# Mutating a minibinder against biphenyl 2,3-dioxygenase subunit beta

The target was the beta subunit of bacterial biphenyl 2,3-dioxygenase.

Target sequence: MISPELEREVVTFLLREAELLDEGRYQEWLALLTEDVRYIVPVQVTGEVETEQEVSMNHLDEDRASLELRIRRLETPYAWAERPRSRTRHFLSNIRVYPGERADEVLVRSNLLLVRSRGDDSQAEWISGERQDLLRRVNGEWRLARRVVVLDHSVVPVRSLSMLL

Starting binder: MEEILERPDLTPEQRYDLLDALFEAMLAILKRRRENNGIFTEADYKEFMRLYRLYDRNVAKIERRR

A model of the two together, with the target as the first chain:
Amino acid sequence: MISPELEREVVTFLLREAELLDEGRYQEWLALLTEDVRYIVPVQVTGEVETEQEVSMNHLDEDRASLELRIRRLETPYAWAERPRSRTRHFLSNIRVYPGERADEVLVRSNLLLVRSRGDDSQAEWISGERQDLLRRVNGEWRLARRVVVLDHSVVPVRSLSMLL
Amino acid sequence: MEEILERPDLTPEQRYDLLDALFEAMLAILKRRRENNGIFTEADYKEFMRLYRLYDRNVAKIERRR
Repeated sequence: MISPELEREVVTFLLREAELLDEGRYQEWLALLTEDVRYIVPVQVTGEVETEQEVSMNHLDEDRASLELRIRRLETPYAWAERPRSRTRHFLSNIRVYPGERADEVLVRSNLLLVRSRGDDSQAEWISGERQDLLRRVNGEWRLARRVVVLDHSVVPVRSLSMLL
Repeated sequence: MEEILERPDLTPEQRYDLLDALFEAMLAILKRRRENNGIFTEADYKEFMRLYRLYDRNVAKIERRR
């Protein structure tokens, strides 16, 4: 049974994380991750899952080092300097906190709606899915140890995967 | 090696494609590192560092043109 105090700490962590991502504070976001972090966005198959290989396919499968490299690219002006700056907004809802297998860990499921707006574009793009997170307490502070984002979309534009979910 | 940085005939689109190729090559090395218990082989470390320096030099060229 998760205490209300623990639940509040987890929600506070997720809200701070979303703030950092939406403000482009990527180095501060990296500080919220464990050294052994894994970040996975599996490929979703429409209809029945036909093979075990289809279940194991991923759009993204990252560790801390590859996330650092991806952030380096996000911070590089060449990718965004020729285009209007876009904004992201992470909306989190239906947050559910469960005990982890270890006393210093919790499991968290949440609904994610990520909206991206380009400068003067009146149309926004969105992506939705469920985050399945493992949080670990390290030196008294919560850190993200694993995130699996199960997207509601079977076909995901490549540009949508450049955003941190 | 460094010849890519010295090519005067690269279009902006070609330069972005080069940077993406360098990025993907570095990601592949990081995946091998992960499969090797988080440890680079000496060859992979040298190649990663070389690619990373090439990447940074190319980014610096784009930033100066702004």

All structures and binding outcomes here were predicted by computation, and none was measured experimentally.

## Candidate 1: R34Y

R34Y was predicted to be an affinity-reducing mutation. Arg34, in the binder's second helix, had formed a salt bridge with target Asp63 and a hydrogen bond to the backbone of target Asp61. Tyrosine still hydrogen-bonded to Asp63 but gave up both of those interactions. They were probably worth more than the relief of removing a positive charge from beside target Arg38. The starting design was kept.

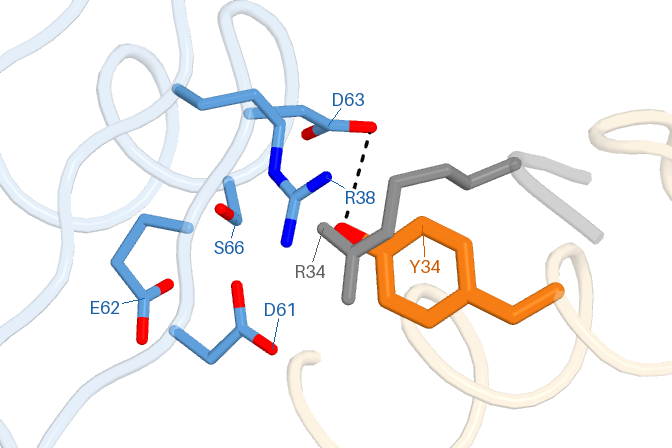
R34Y near target Arg38, Asp61 and Asp63, with the old side chain in gray, the new one in orange and target residues in blue. Dashes in these pictures mark polar contacts in a single prediction; the text follows the consensus of the predictions, so the two can differ.

## Candidate 2: D20W and L30I

With D20W and L30I, the binder was expected to bind far less strongly. In its second helix, Asp20 had paired with target Arg73, and Leu30 had rested against target Ala65, Ser66 and Leu69. The variant had no reliable modelled position on the target, so neither the bulky tryptophan nor the differently branched isoleucine could be singled out. Both were dropped.

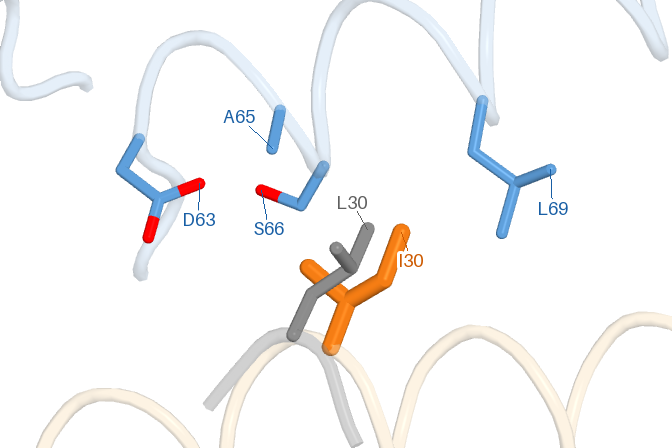
L30I beside target Ala65, Ser66 and Leu69.

## Candidate 3: M26L

The M26L variant's predicted binding paralleled that of the starting design. Methionine and leucine both lay against target Leu69 from the binder's second helix, suggesting that either hydrophobic side chain could supply this contact. Met26 stayed.

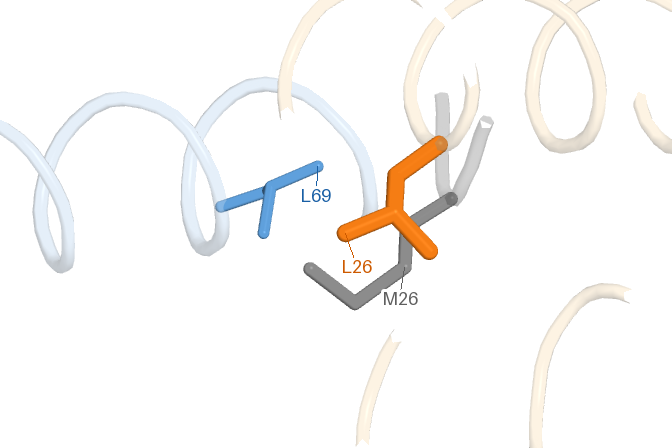
M26L beside target Leu69.

## Candidate 4: L30V and E63D

Together, L30V and E63D greatly weakened predicted binding. The shorter Val30 still touched target Ala65 and Ser66 but no longer reached Leu69, which also lost contact with binder Tyr52. In the binder's third helix, Asp63 touched target Pro77 just as Glu63 had. Poorer packing around Leu69 was a plausible cause, although the mutations were not tested separately. Neither was kept.

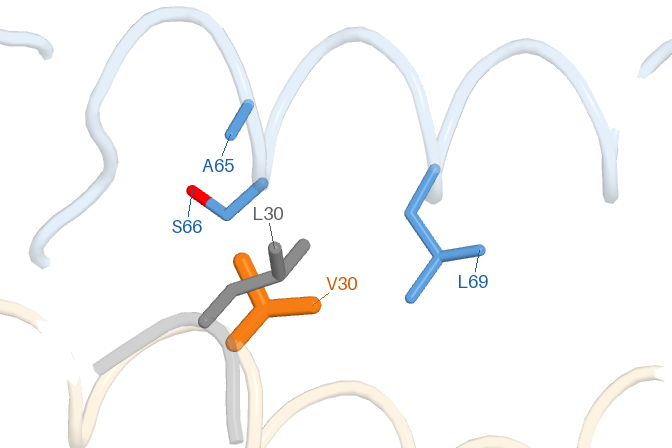
L30V beside target Ala65, Ser66 and Leu69.

## Candidate 5: L27Q

Calculations indicated that L27Q favored complex formation. Leu27, in the binder's second helix, had leaned on Ser66 and Leu69 of the target's helix. Glutamine preserved that packing and added a hydrogen bond to the Ser66 backbone. Its nonpolar stem and amide tip seemed well matched to a surface where a leucine and a serine sat together. This became the best design so far.

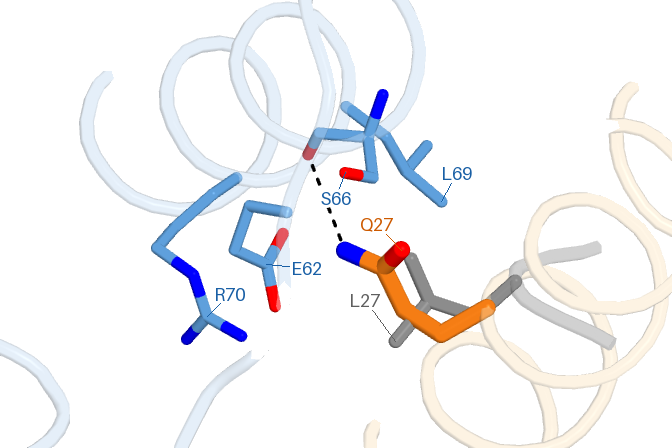
L27Q near target Ser66 and Leu69.

## Candidate 6: F23Y

In the modelled complex, F23Y was an affinity-enhancing mutation. Tyrosine, like phenylalanine, lay against target Leu69, Arg70 and Arg73, and the neighboring binder Gln27 gained a further hydrogen bond to target Ser66. The added hydroxyl had no steady partner of its own, so the benefit may have come from a subtle adjustment of the second helix. Tyr23 was carried forward with Gln27.

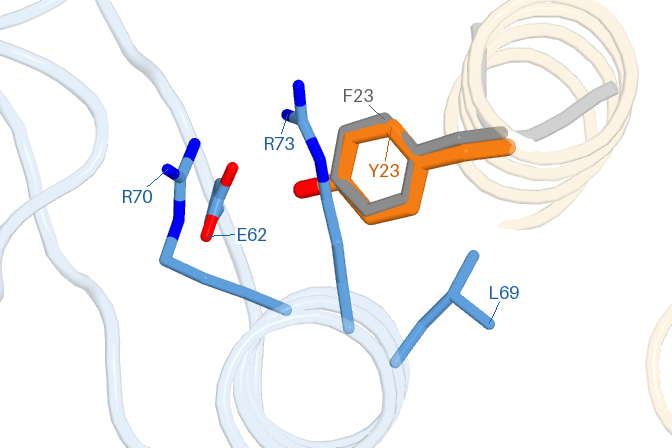
F23Y among target Leu69, Arg70 and Arg73.

## Candidate 7: Y23L

Given Y23L, the binder was predicted to bind much less strongly than the best design so far. No trustworthy arrangement of the complex emerged, leaving leucine's contacts unknown. Since both phenylalanine and tyrosine had spanned target Leu69, Arg70 and Arg73, the site probably needed a broad aromatic ring, which can lie flat along arginine side chains. Tyr23 stayed.

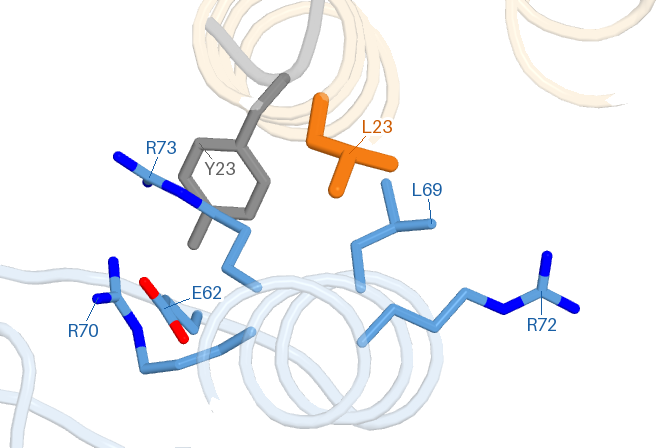
Y23L near target Leu69, Arg70 and Arg73.

## Candidate 8: Y52T and I62L

With Y52T and I62L, computed binding roughly matched that of the best design so far. Both positions lay in the binder's third helix. Residue 52 only grazed target Arg72, whether tyrosine or threonine. Leu62 gave up isoleucine's contact with target Tyr78 and merely brushed Thr76 and Pro77, while binder Tyr16 picked up target Arg83. These positions appeared tolerant, but neither mutation was adopted.

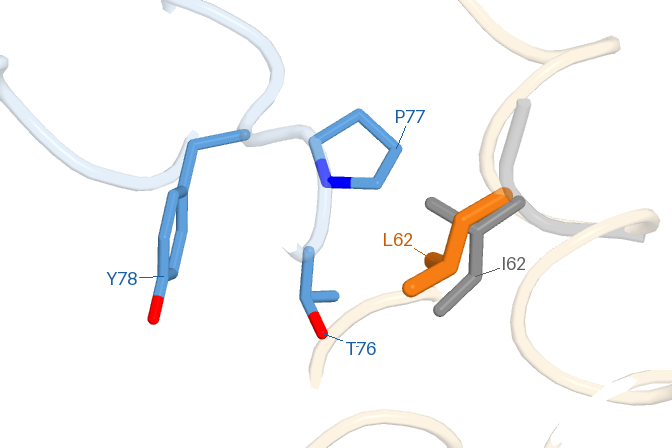
I62L near target Thr76, Pro77 and Tyr78.

## Candidate 9: R33E

R33E sharply weakened predicted binding, and the variant could not be placed on the target with confidence. Arg33, in the binder's second helix, had made only glancing contact with target Asp63 and Ala65, too little to explain the result. Charges act at a distance, however, and glutamate may have been repelled by the target's acidic Asp61, Glu62 and Asp63. Arg33 was retained.

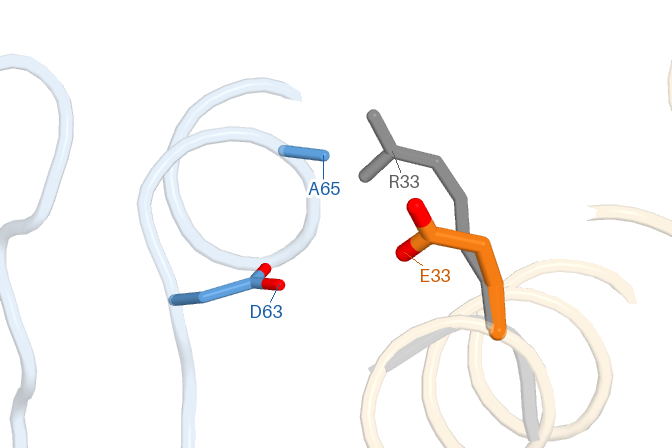
R33E laid onto the earlier design's pose, near target Asp63 and Ala65.

## Candidate 10: V59I

According to the calculations, V59I disfavored complex formation. In the binder's third helix, Val59 had touched target Thr76, and the larger isoleucine reached Arg72 and Tyr78 as well. Binder Asp20 and Tyr55 gained hydrogen bonds to target Tyr78, but Tyr55 lost its hydrogen bond to Thr76 and its packing on Arg72. The extra bulk seemed to disturb a better arrangement, so Val59 stayed.

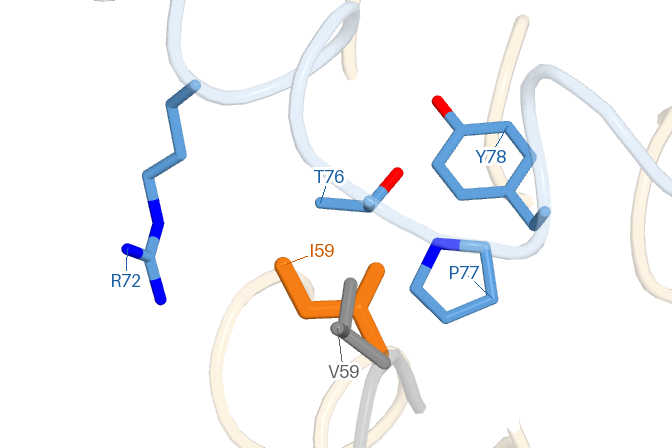
V59I among target Arg72, Thr76 and Tyr78.

## Candidate 11: D20G and A21I

The combination of D20G and A21I was predicted to enhance affinity. Glycine gave up the salt bridge to target Arg73, and residue 21 had no lasting target contact before or after. However, binder Tyr16, a turn earlier in the second helix, now nestled against target Arg73 and Thr76 and made a backbone hydrogen bond to Arg73. Removing the aspartate may have allowed this closer approach, though Ile21 could also have contributed. Both mutations joined the best design so far.

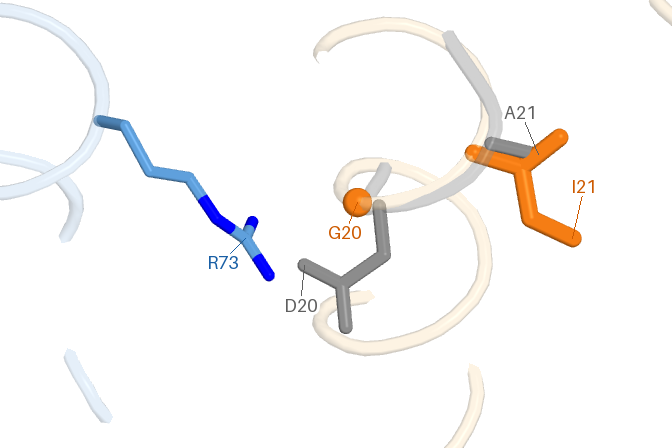
D20G and A21I, shown with target Arg73.

## Candidate 12: R34K and R66Q

Carrying R34K and R66Q, the binder was expected to bind far less strongly, and no dependable complex was found. Arg34 had engaged target Asp61, Asp63 and Ser66, whereas Arg66, at the binder's tail, had hardly touched target Pro77. Lysine keeps the charge but lacks arginine's flat, branched array of hydrogen-bond donors. That made R34K the likelier, though unproven, cause. Both arginines stayed.

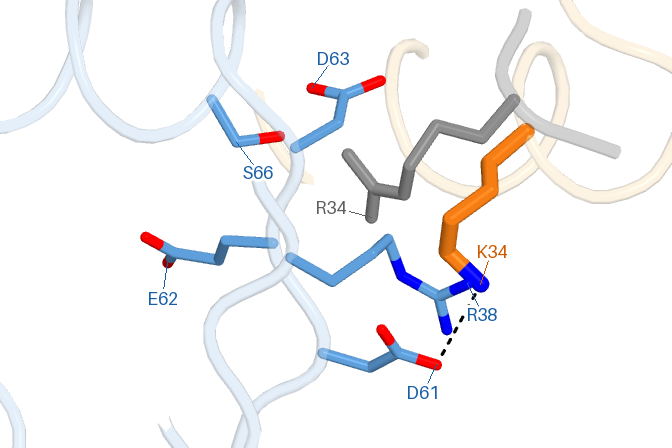
R34K near target Asp61, Asp63 and Ser66.

## Candidate 13: Y16D and V59I

The variant with Y16D and V59I underperformed the best design so far in predicted binding. Asp16 kept the backbone hydrogen bond to target Arg73 and added a salt bridge, but lost the ring's packing against Arg73, Thr76 and Tyr78. Ile59 touched target Thr76 as well as Arg72. Because V59I had already been unfavorable alone, the decline could not be assigned to Y16D. Neither was kept.

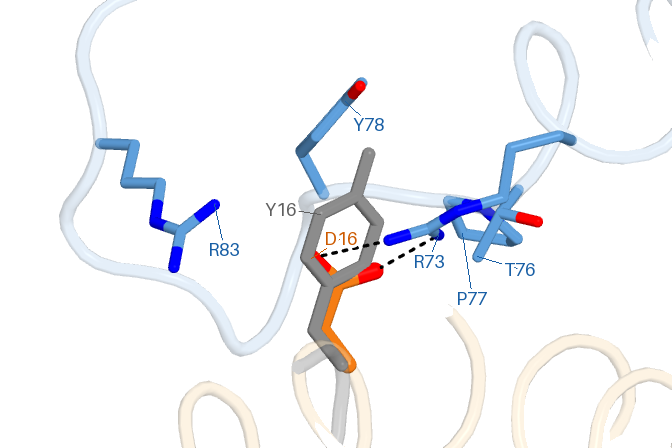
Y16D near target Arg73, Thr76 and Tyr78.

## Candidate 14: Q27L and E63R

Q27L with E63R severely weakened computed binding and left the binder's placement uncertain. Leucine could not make Gln27's hydrogen bonds to target Ser66, and arginine reversed the charge of a binder residue that had touched target Pro77. The starting design had formed a complex with Leu27, so E63R or the combination may have deepened the loss. Both were discarded.

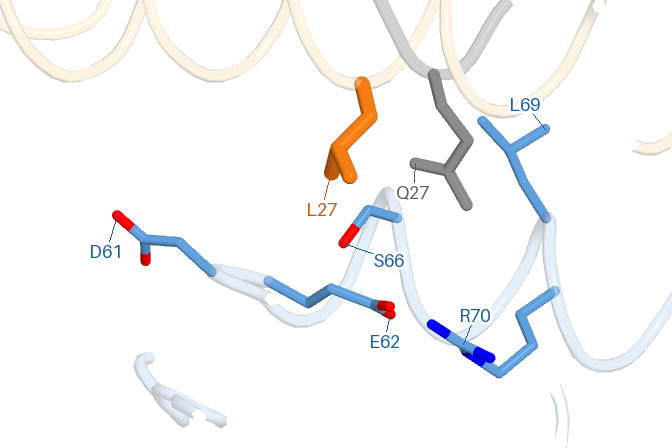
Q27L near target Ser66 and Leu69.

## Candidate 15: Q27K

Calculations indicated that Q27K strongly disfavored complex formation. Lysine formed a salt bridge with target Glu62 but lost glutamine's hydrogen bonds to Ser66 and its contact with Leu69. Despite new contacts elsewhere, binder Tyr16, Tyr23 and Leu30 came away from target Thr76, Arg73 and Leu69, respectively. The new charge pair appeared to draw the binder into a poorer fit. Gln27 stayed.

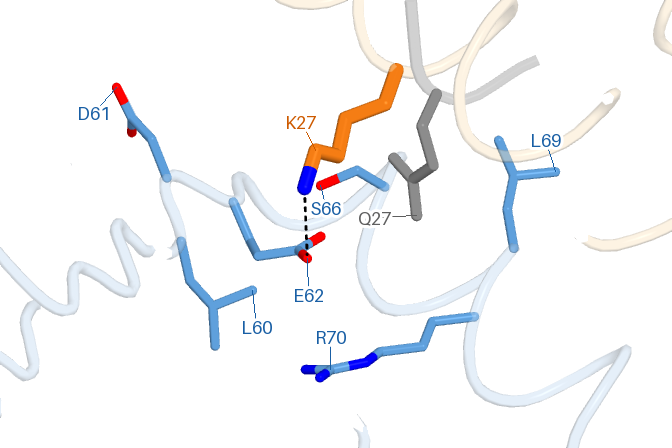
Q27K near target Glu62, Ser66 and Leu69.

## Candidate 16: E13V

E13V was essentially affinity-neutral in the prediction. Glu13, early in the binder's second helix, had touched target Trp80 while sitting near the like-charged Glu82. Valine removed that repulsion and touched Glu82 instead of Trp80, and binder Asp17 gained a salt bridge to target Arg83. The gains and losses may have balanced, or this edge may have mattered little. Glu13 was retained.

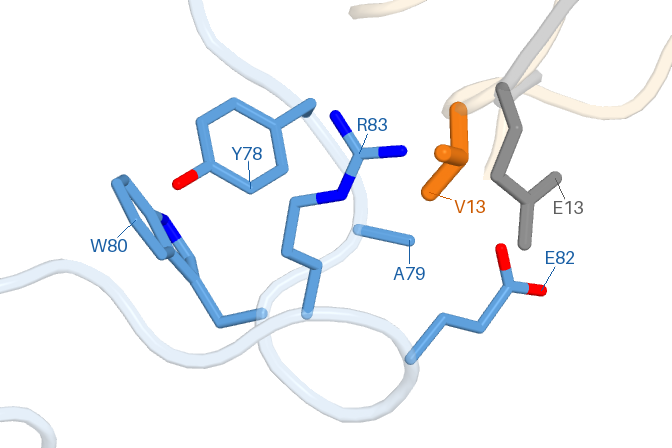
E13V near target Trp80, Glu82 and Arg83.

## Candidate 17: E13T and Y16L

With E13T and Y16L, the binder was predicted to bind less strongly. Thr13 made no consistent target contact. Leu16 still touched target Tyr78 but lost Thr76 and Arg73, including the backbone hydrogen bond. Given that position 13 had tolerated valine, the missing aromatic ring was the more likely cause, although it was not isolated. Neither mutation was kept.

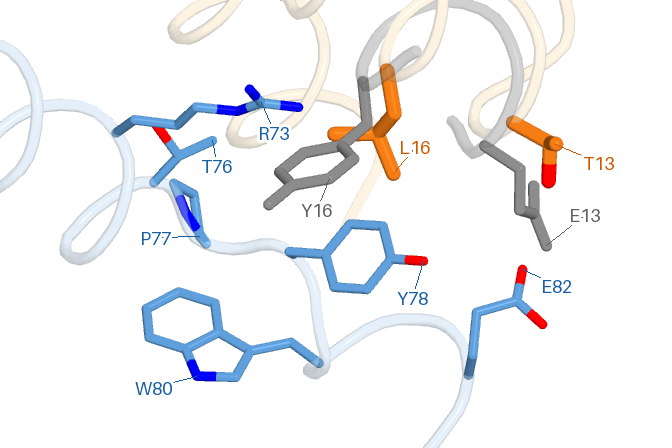
Y16L and E13T near target Arg73, Thr76, Tyr78 and Trp80.

## Candidate 18: G20D and V59F

With G20D and V59F, modelled binding fell far short of the best design so far. Asp20 regained its salt bridge to target Arg73, while binder Tyr16 lost its packing and backbone hydrogen bond there, mirroring candidate 11. Phe59 spread across target Arg72, Glu75, Thr76 and Pro77, and binder Tyr55 lost its hydrogen bond to Thr76, as in candidate 10. Either enlargement could have done harm, and both were dropped.

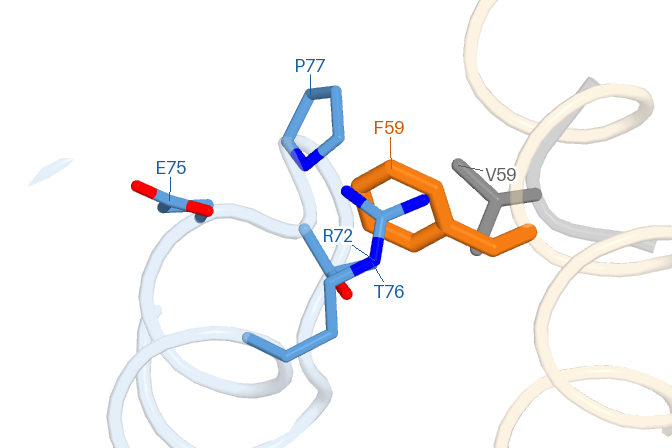
V59F among target Arg72, Glu75, Thr76 and Pro77.

## Candidate 19: L30N

L30N greatly weakened predicted binding. Asparagine hydrogen-bonded to target Asp63 but abandoned leucine's packing against Ala65, Ser66 and Leu69. New contacts elsewhere, including a salt bridge from binder Arg33 to target Asp63, did not compensate. With the isoleucine and valine variants, this suggested that the site needed leucine's shape as well as its hydrophobicity. Leu30 stayed.

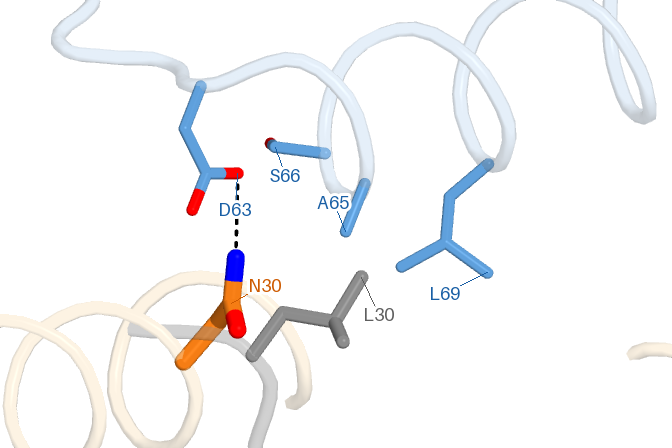
L30N near target Asp63, Ala65, Ser66 and Leu69.

## The final design

The best design overall was candidate 11, which carried D20G, A21I, F23Y and L27Q. It was predicted to bind far better than the starting design, with a confidently modelled interface.

Final binder: MEEILERPDLTPEQRYDLLGILYEAMQAILKRRRENNGIFTEADYKEFMRLYRLYDRNVAKIERRR

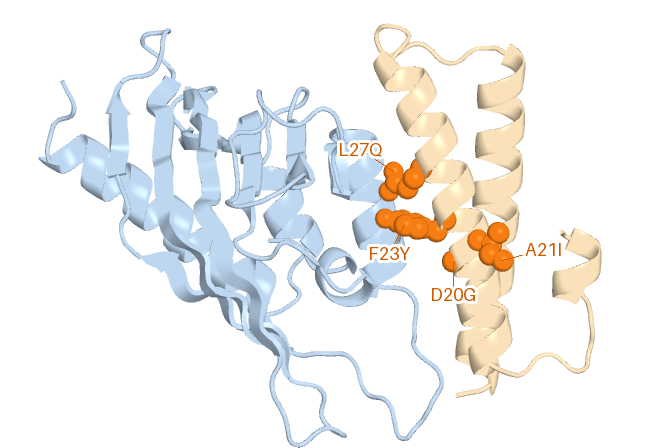
The final complex, with the target in pale blue, the binder in pale orange and side chains that differ from the start as orange spheres.

## What the predictions favored

The binder's second helix carried most of the interface. Against the target's helix around Leu69, the predictions favored an aromatic ring at binder position 23, preferably tyrosine, methionine or leucine at 26, glutamine at 27 to hydrogen-bond with Ser66, and leucine at 30. Toward target Asp61 and Asp63, they favored arginine at 34 and retaining arginine at 33. Toward target Arg73, Thr76 and Tyr78, they favored Tyr16 with a small residue at 20, though Gly20 was only tested alongside Ile21.

In the third helix, a compact valine at 59 was preferred, probably because it let binder Tyr55 hydrogen-bond to target Thr76. Binder Asp56 paired with target Arg72 but was never varied. Positions 13, 52 and 62 tolerated some change.

The predictions argued against leucine at 23, lysine at 27, a shorter or polar residue at 30, a negative charge at 33, tyrosine at 34 and extra bulk at 59. Above all, they disfavored gaining a salt bridge or hydrogen bond at the expense of close packing along the target's helix.